The starting design was a 67-residue, three-helix minibinder against a Rho-GAP domain-containing protein from Betaproteobacteria.

Target sequence: MSTAGLFSRTGVRYEVALDVLGAIIAHHSEQIAIERDKPQPDENAIKVAELAKSSLRDLREALEPDDEDGIESVIQRFGQQARDLYASN

Starting binder: SEEEEEEAALEEEGRKALEALQLYIELTKARHGPEAAEEDEELYARLQKALDARDFPEFERLLAQIQ

Predicted starting complex, target first:
Amino acid sequence: MSTAGLFSRTGVRYEVALDVLGAIIAHHSEQIAIERDKPQPDENAIKVAELAKSSLRDLREALEPDDEDGIESVIQRFGQQARDLYASN
Amino acid sequence: SEEEEEEAALEEEGRKALEALQLYIELTKARHGPEAAEEDEELYARLQKALDARDFPEFERLLAQIQ
């Protein structure tokens, strides 16, 4: 195991990629719960959020620790989305 | 030289790890409040110091504590 390989394969970037996807999934779960508590829930919004969660769960489950390009893609693409979703807090 | 290129690559990979950790800290604070990230911020500072000193074995040791 090389030092460079250790930083890439077992390092914090893989764990962060998983957590980024998890944070977005958690956001959708919260939005679904809020919408369902409304007097007139928007059922299409719930369906869209459920589909987004399903897609993100599949992506999270498929991501391998040695998939360096995939890990980087998740961080770059979904890291900004996660920041945007939580910025109003 | 080959040694200089290897150390530059290790530094670049370490900076990428720090950038990822910073994102994690930001999300942790946003989701759970600033107190939830206090230990991670301290670890970030130690990781940055080790990387600035090019102490790659110490950097790796510190990374192993992120669990």

Helix 1 made most of the contacts. Its Ala20, Leu23, Tyr24 and Leu27 covered a patch around target Val16, Val20 and Ala82, while its Glu26 formed a salt bridge with target Arg83. Helix 3 reached target Val12 and the target's N-terminal loop. All structures here were computed, and every outcome reflects a prediction model's assessment of the interface, not a measurement. Each mutant was built on and compared with the best design so far, called the reference.

## Mutant 1: A9E and Y24R

Binder Ala9 had no stable target contact, while Tyr24 lay against target Val16 and Asp19. A9E and Y24R in the binder: a better predicted binder than the start, and the new reference.

Arg24 kept only the Val16 contact, and Glu9 found no partner. Both charges may have suited their surroundings, but neither formed a salt bridge, and the credit could not be divided.

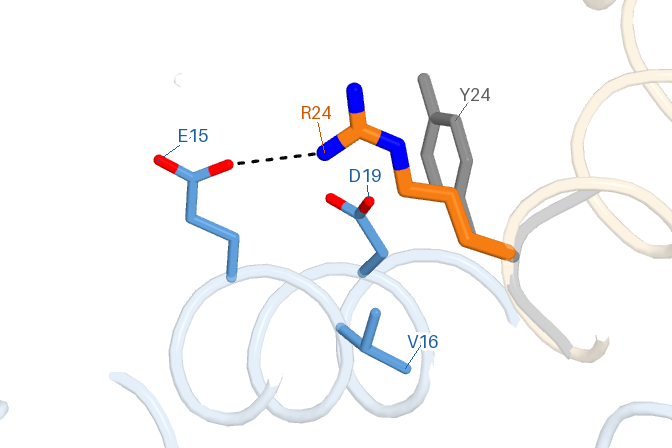
Y24R beside target Glu15, Val16 and Asp19, with the old side chain gray, the new one orange and target residues blue. Throughout, dashed lines are the polar contacts of just the one model drawn; some don't hold up in repeat predictions, and the text doesn't count them.

## Mutant 2: E9R

Let's talk about E9R, which reversed the charge of a helix 1 residue with no lasting target contact. It was predicted to hurt binding, so Glu9 stayed.

Arg9 made no lasting contact either. Longer-range repulsion from target Arg9 and Arg13 was one possible cause.

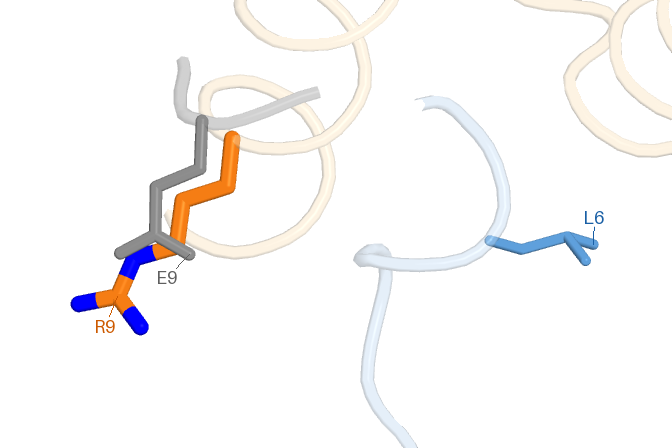
E9R shown with target Leu6.

## Mutant 3: A20S and L63R

Binder Ala20 sat against target Arg13 and Val16, and Leu63, on helix 3, against target Phe7 and Val12. When introduced into this binder, A20S and L63R severely impaired predicted binding and were dropped.

The mutant could not be placed reliably on the target. Both changes put polar groups into largely nonpolar contacts, so either could have been responsible.

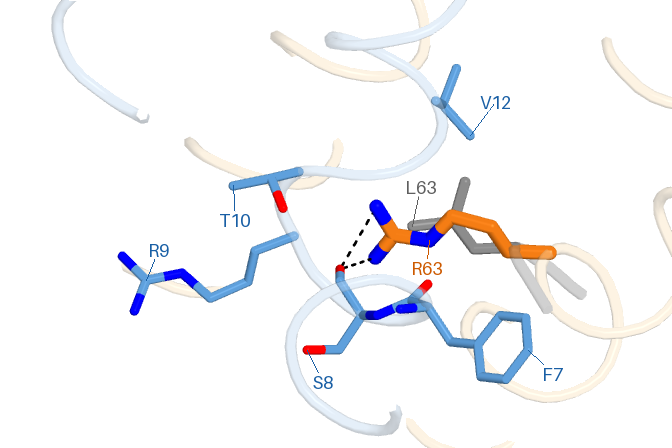
L63R among target Phe7, Ser8, Arg9, Thr10 and Val12.

## Mutant 4: D40N

Binder Asp40, on helix 2, lay outside the interface. D40N yielded a binder expected to grip the target about as firmly as the reference, which stayed unchanged.

Asn40 also remained clear of the target, suggesting that this charge mattered little.

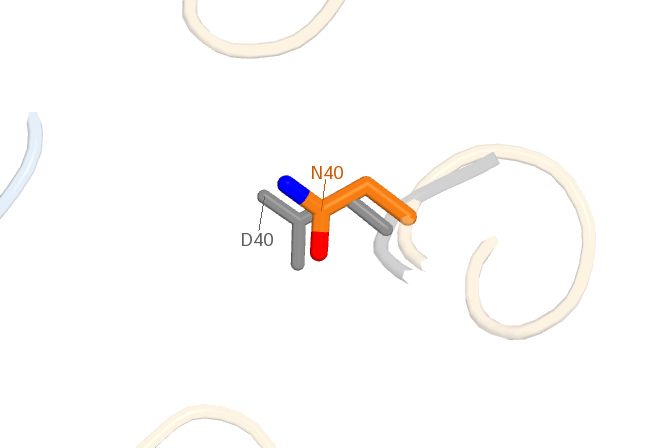
D40N, with no target residue near enough to draw.

## Mutant 5: A30G

Binder Ala30, late in helix 1, rested on target Tyr86. A30G in the binder: predicted to be roughly on par with the reference, and not carried forward.

Gly30 only grazed Tyr86, so the methyl group's contact apparently contributed little.

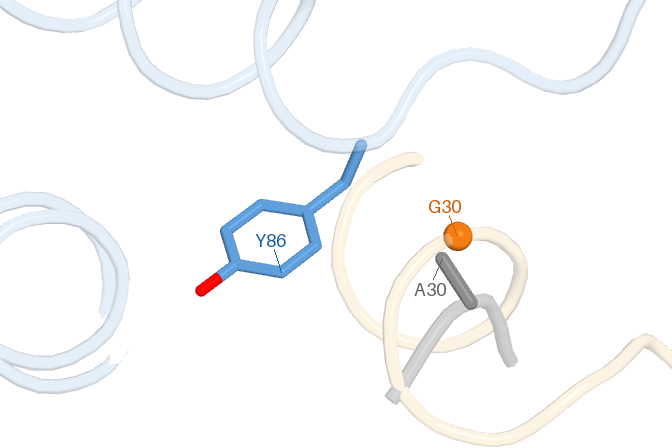
A30G next to target Tyr86.

## Mutant 6: G14W and R31F

Let's talk about G14W and R31F, both on helix 1, where Gly14 brushed target Phe7 and Arg31 lay across target Ala23 and Tyr86. The pair badly hurt modelled binding and was discarded.

No dependable binding arrangement emerged. Tryptophan may not have fitted a glycine's space, or a rigid phenyl ring may have been a poor substitute for flexible, charged arginine. Neither was tested alone.

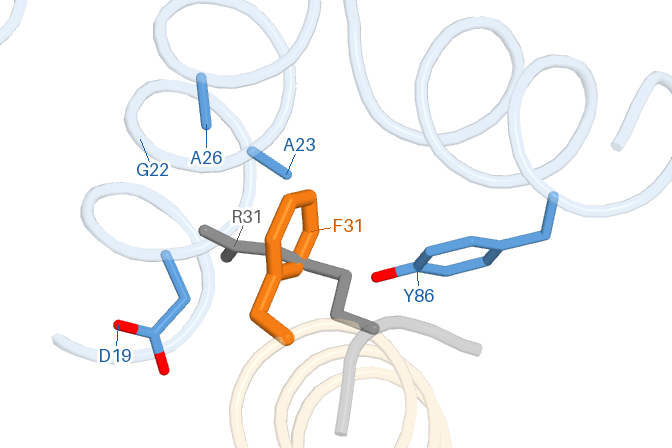
R31F with target Asp19, Gly22, Ala23, Ala26 and Tyr86.

## Mutant 7: L63I

Binder Leu63 contacted target Phe7 and Val12. When introduced into this binder, L63I had essentially no effect on predicted binding, and leucine stayed.

Ile63 touched target Ser8 and Val12, while binder Glu13 traded target Phe7 for Arg9. A hydrophobic side chain of the same size seemed to be acceptable despite its different branching.

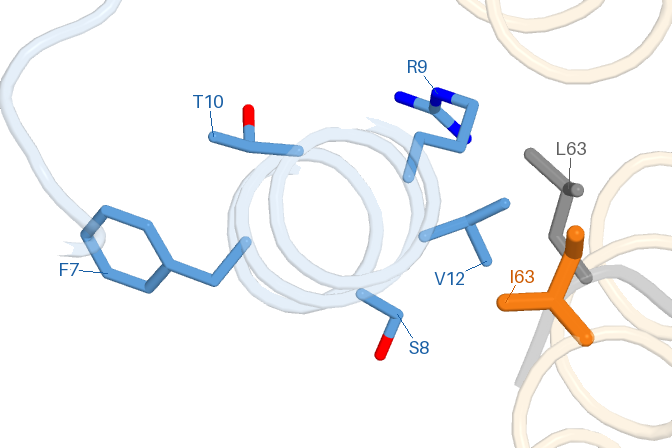
L63I alongside target Phe7, Ser8, Arg9, Thr10 and Val12.

## Mutant 8: L27M

Binder Leu27 nestled against target Val20 and Ala82. L27M yielded a binder computed to grip the target far less firmly than the reference, so it was rejected.

Conservative as the change looked, it left no trustworthy model of the complex. This patch probably favored leucine's compact, branched shape over methionine's longer, more flexible chain.

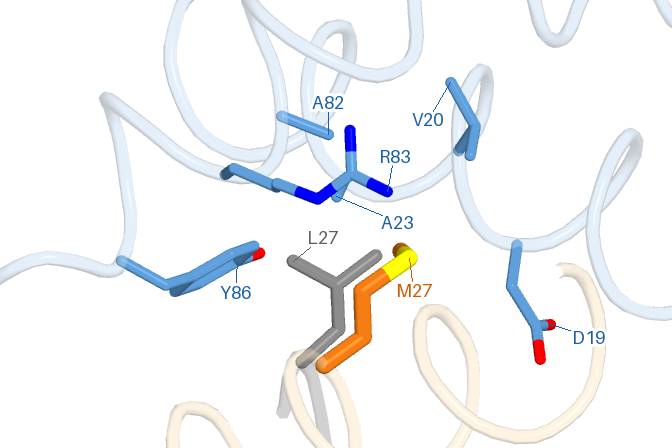
L27M amid target residues including Val20, Ala23, Ala82 and Tyr86.

## Mutant 9: F59Y

Binder Phe59, on helix 3, leaned on target Phe7. F59Y in the binder: likely a better binder, according to the prediction, and it became the reference.

Tyr59 had no consistent target contact, and binder Glu13 and Leu63 also lost touch with Phe7. The added hydroxyl made the ring more polar, but the contacts did not explain the gain.

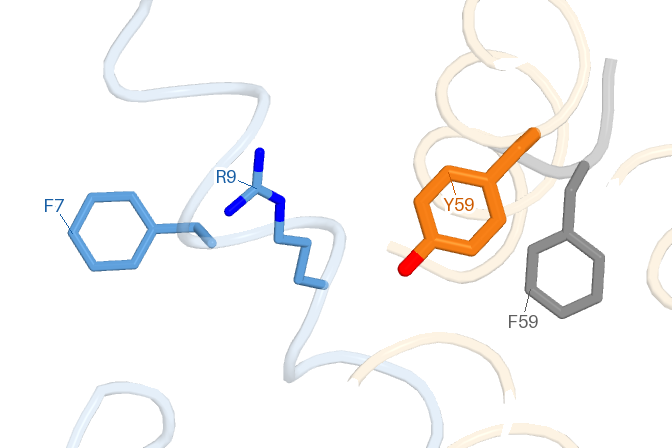
F59Y near target Phe7 and Arg9.

## Mutant 10: L10K

Let's talk about L10K, at a helix 1 leucine that had no stable target contact in this reference. It was predicted to hurt binding greatly and was not kept.

The binder's placement became uncertain, with no lost Leu10 contact to account for it. Lysine may have repelled target Arg9 or disturbed the binder's own packing.

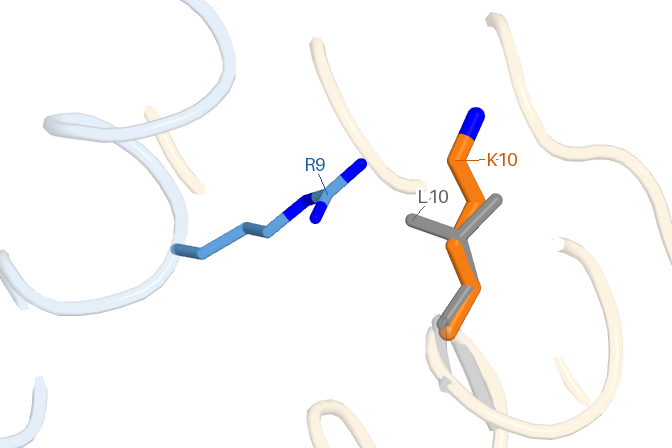
L10K, overlaid on the earlier design's pose, with target Arg9.

## Mutant 11: A45V

Binder Ala45 sat on helix 2, away from the target. When introduced into this binder, A45V impaired computed binding, leaving the reference as it was.

Val45 did not reach the target either, but binder Ala30 lost its contact with target Tyr86. Since weakening that contact had been harmless in A30G, it was a thin explanation. Valine, bulkier and less suited to helices, may have shifted the bundle.

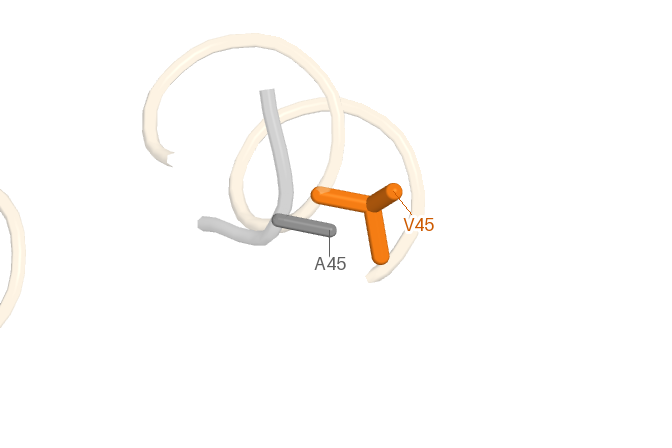
A45V, with no target residue within drawing range.

## Mutant 12: L10K and I66V

Binder Leu10 still lacked a regular partner, while Ile66, in the C-terminal tail, touched target Val12. L10K with I66V yielded a binder predicted to grip much less firmly than the reference, and the pair was set aside.

The complex could not be modelled with confidence. L10K had done the same alone, so this said little about I66V.

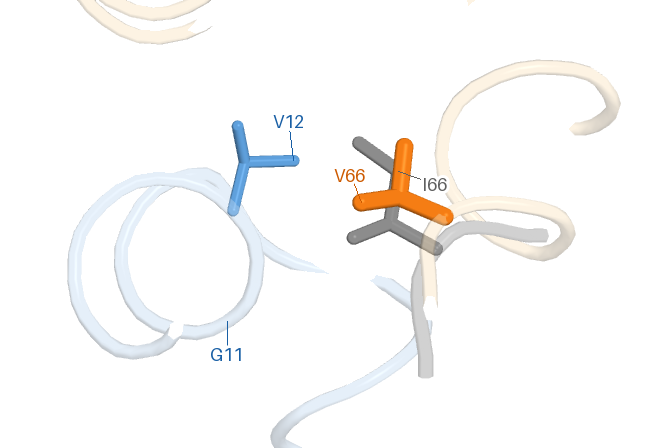
I66V beside target Gly11 and Val12.

## Mutant 13: A17I, E42R and I66V

Binder Ala17 skimmed target Val12 and Arg13, Glu42 on helix 2 was outside the interface, and Ile66 met target Val12. A17I, E42R and I66V in the binder: a better predicted binder, with all three entering the reference.

Ile17 settled against Val12, Val66 kept its contact there, and Arg42 stayed off the target. Binder Glu13 also gained a salt bridge with target Arg9. Fuller hydrophobic packing at position 17 was a plausible contributor, though no mutant isolated it.

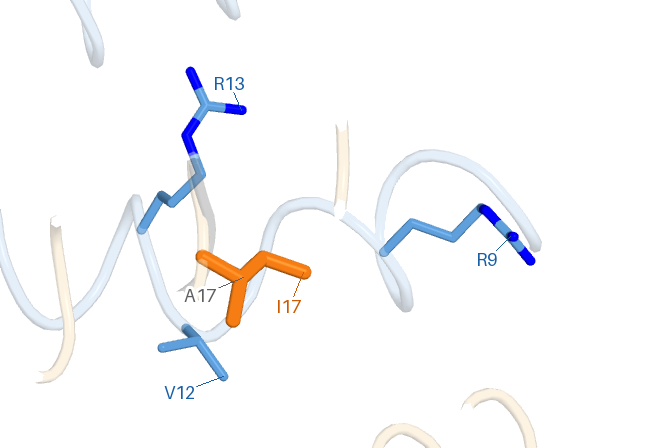
A17I with target Arg9, Val12 and Arg13.

## Mutant 14: Y59F

Let's talk about Y59F, which restored the original residue where binder Tyr59 only just reached target Arg9. It helped predicted binding and was carried forward.

The binder shifted, and Phe59 met target Phe7. Binder Leu10 gained contacts with target Leu6 and Phe7, and Glu13 hydrogen-bonded to the Leu6 backbone. In exchange, binder Glu13 and Glu60 lost salt bridges with target Arg9, and binder Leu21 left target Val12. Because the opposite swap had helped earlier, the preference at position 59 probably depended on the three changes made in between.

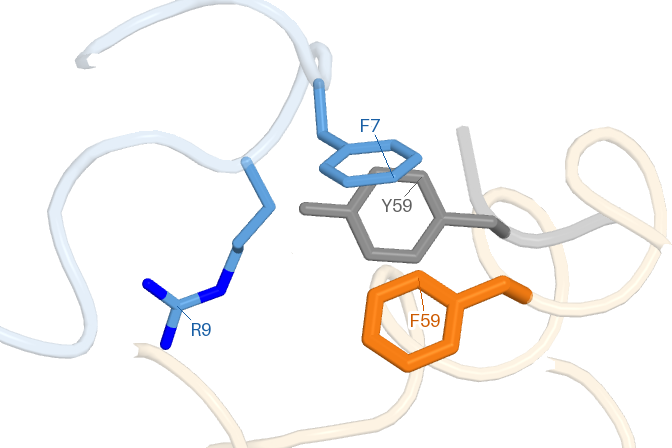
Y59F near target Phe7 and Arg9.

## Mutant 15: E9D and L63F

Binder Glu9 lightly touched target Leu6, and Leu63 now rested on target Phe7 and Arg9. When introduced into this binder, E9D and L63F sharply impaired modelled binding, and neither was retained.

There was no reliable complex to inspect. Phenylalanine may have crowded the target loop, though aspartate, a poorer helix former than glutamate, could also have contributed.

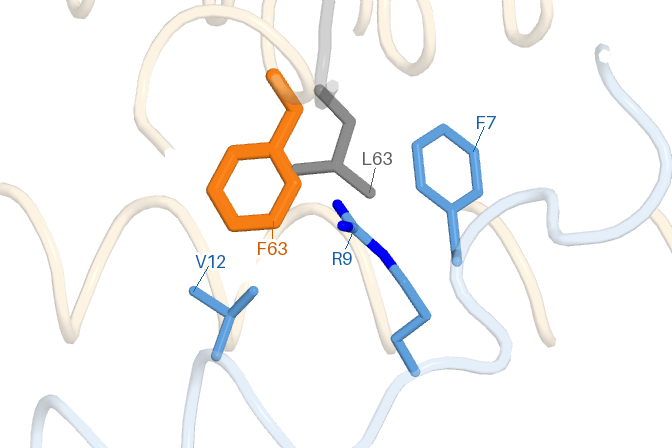
L63F with target Phe7, Arg9 and Val12.

## Mutant 16: E13Y, E60L and L63W

Binder Glu13 lay along target Gly5 to Phe7, hydrogen-bonding to the Gly5 and Leu6 backbone. Binder Glu60 touched target Phe7 and bonded to Ser8, while Leu63 met target Phe7 and Arg9. E13Y, E60L and L63W yielded a binder expected to grip far less firmly, so the reference stood.

No convincing placement was found. Replacing both glutamates likely disrupted their hydrogen bonds to the loop, and tryptophan added considerable bulk, but the effects could not be separated.

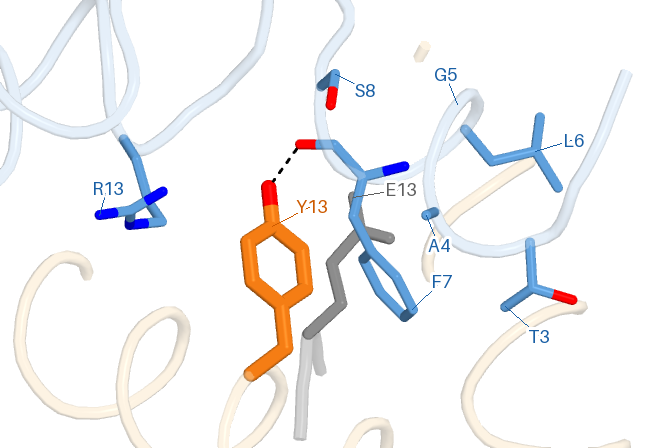
E13Y by target residues Thr3 through Ser8 and Arg13.

## Mutant 17: K16F

Binder Lys16, on helix 1, ran alongside target Arg13. K16F in the binder: predicted to be a poorer binder than the reference, so lysine stayed.

Phe16 kept Arg13 and added target Met1 and Ser2, while binder Ile17 regained target Val12. These extra contacts did not explain the decline, although touching a probably mobile chain end may have been worth little.

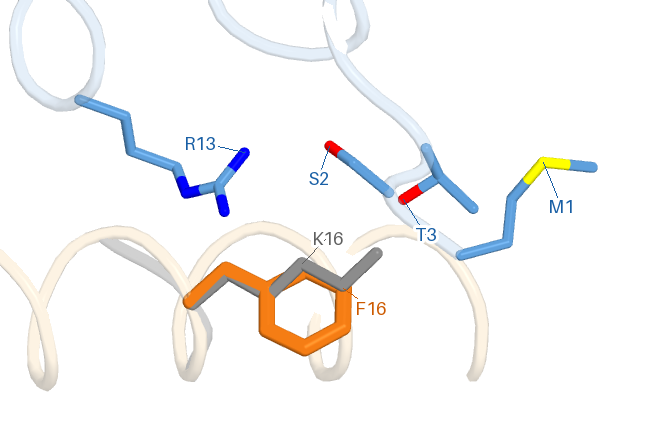
K16F with target Met1, Ser2, Thr3 and Arg13.

## Mutant 18: E60K

Let's talk about E60K on helix 3, where Glu60 sat against target Phe7 and Ser8 and hydrogen-bonded to the serine's backbone and side chain. It hurt predicted binding severely and was rejected.

Lys60 made no stable contact and the binder moved, pulling its Leu10 off target Leu6 and Phe7 and breaking Glu13's bond to the Leu6 backbone. Lysine's charged amine cannot accept hydrogen bonds as a carboxylate does, so the loop probably lost an anchor.

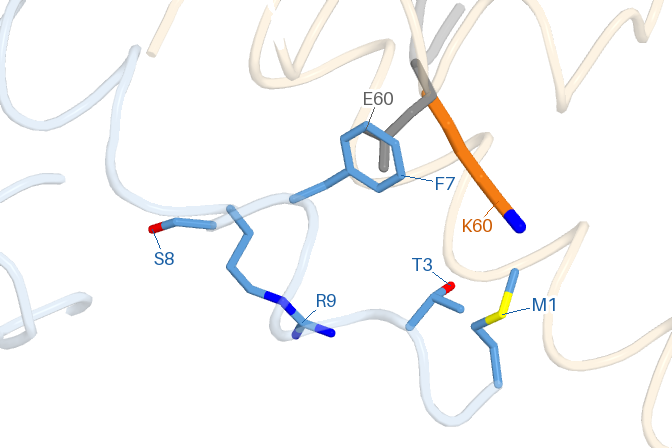
E60K with target Met1, Thr3, Phe7, Ser8 and Arg9.

## The resulting design

The best design was mutant 14, which carried A9E, A17I, Y24R, E42R and I66V relative to the start. Its predicted binding was far better than the start's, and its interface was modelled confidently.

Final binder: SEEEEEEAELEEEGRKILEALQLRIELTKARHGPEAAEEDERLYARLQKALDARDFPEFERLLAQVQ

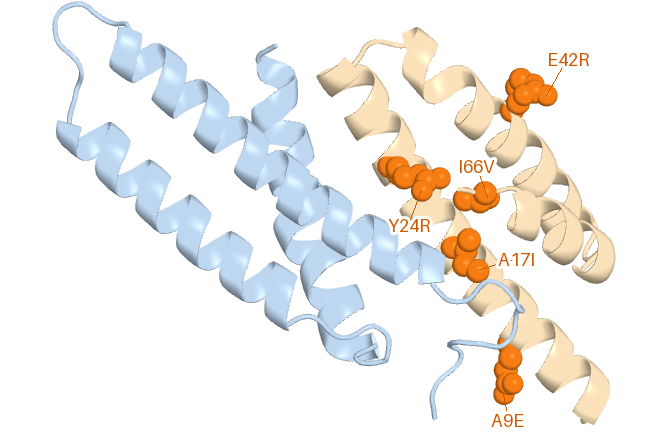
The whole final complex, with the target pale blue, the binder pale orange and side chains that differ from the start as orange spheres.

## What this target wants

Against the target's helices, the predictions favored a hydrophobic stripe on binder helix 1. Ile17, Ala20, Leu23 and Leu27 covered target Arg13, Val16, Val20 and Ala82, and position 27 strongly preferred leucine to methionine. At the edges, binder Glu26 paired with target Arg83, and Lys16, Arg24 and Arg31 lay against target Arg13, Val16 and Tyr86, respectively. Of those edge residues, only Lys16 was tested alone.

At the target's N-terminal loop, the predictions favored nonpolar residues around Phe7, supplied by binder Leu10, Phe56, Phe59 and Leu63, although the choice between phenylalanine and tyrosine at 59 varied with context. They also favored hydrogen-bond acceptors at binder positions 13 and 60, with the clearest evidence for Glu60. The backbone of the binder's tail added hydrogen bonds to target Arg9.

The predictions argued against positive charge at binder positions 9, 10 and 60, phenylalanine at 16 and valine at 45. Position 63 looked safest as leucine or isoleucine, since arginine and aromatic residues there appeared only in combinations predicted to bind far worse.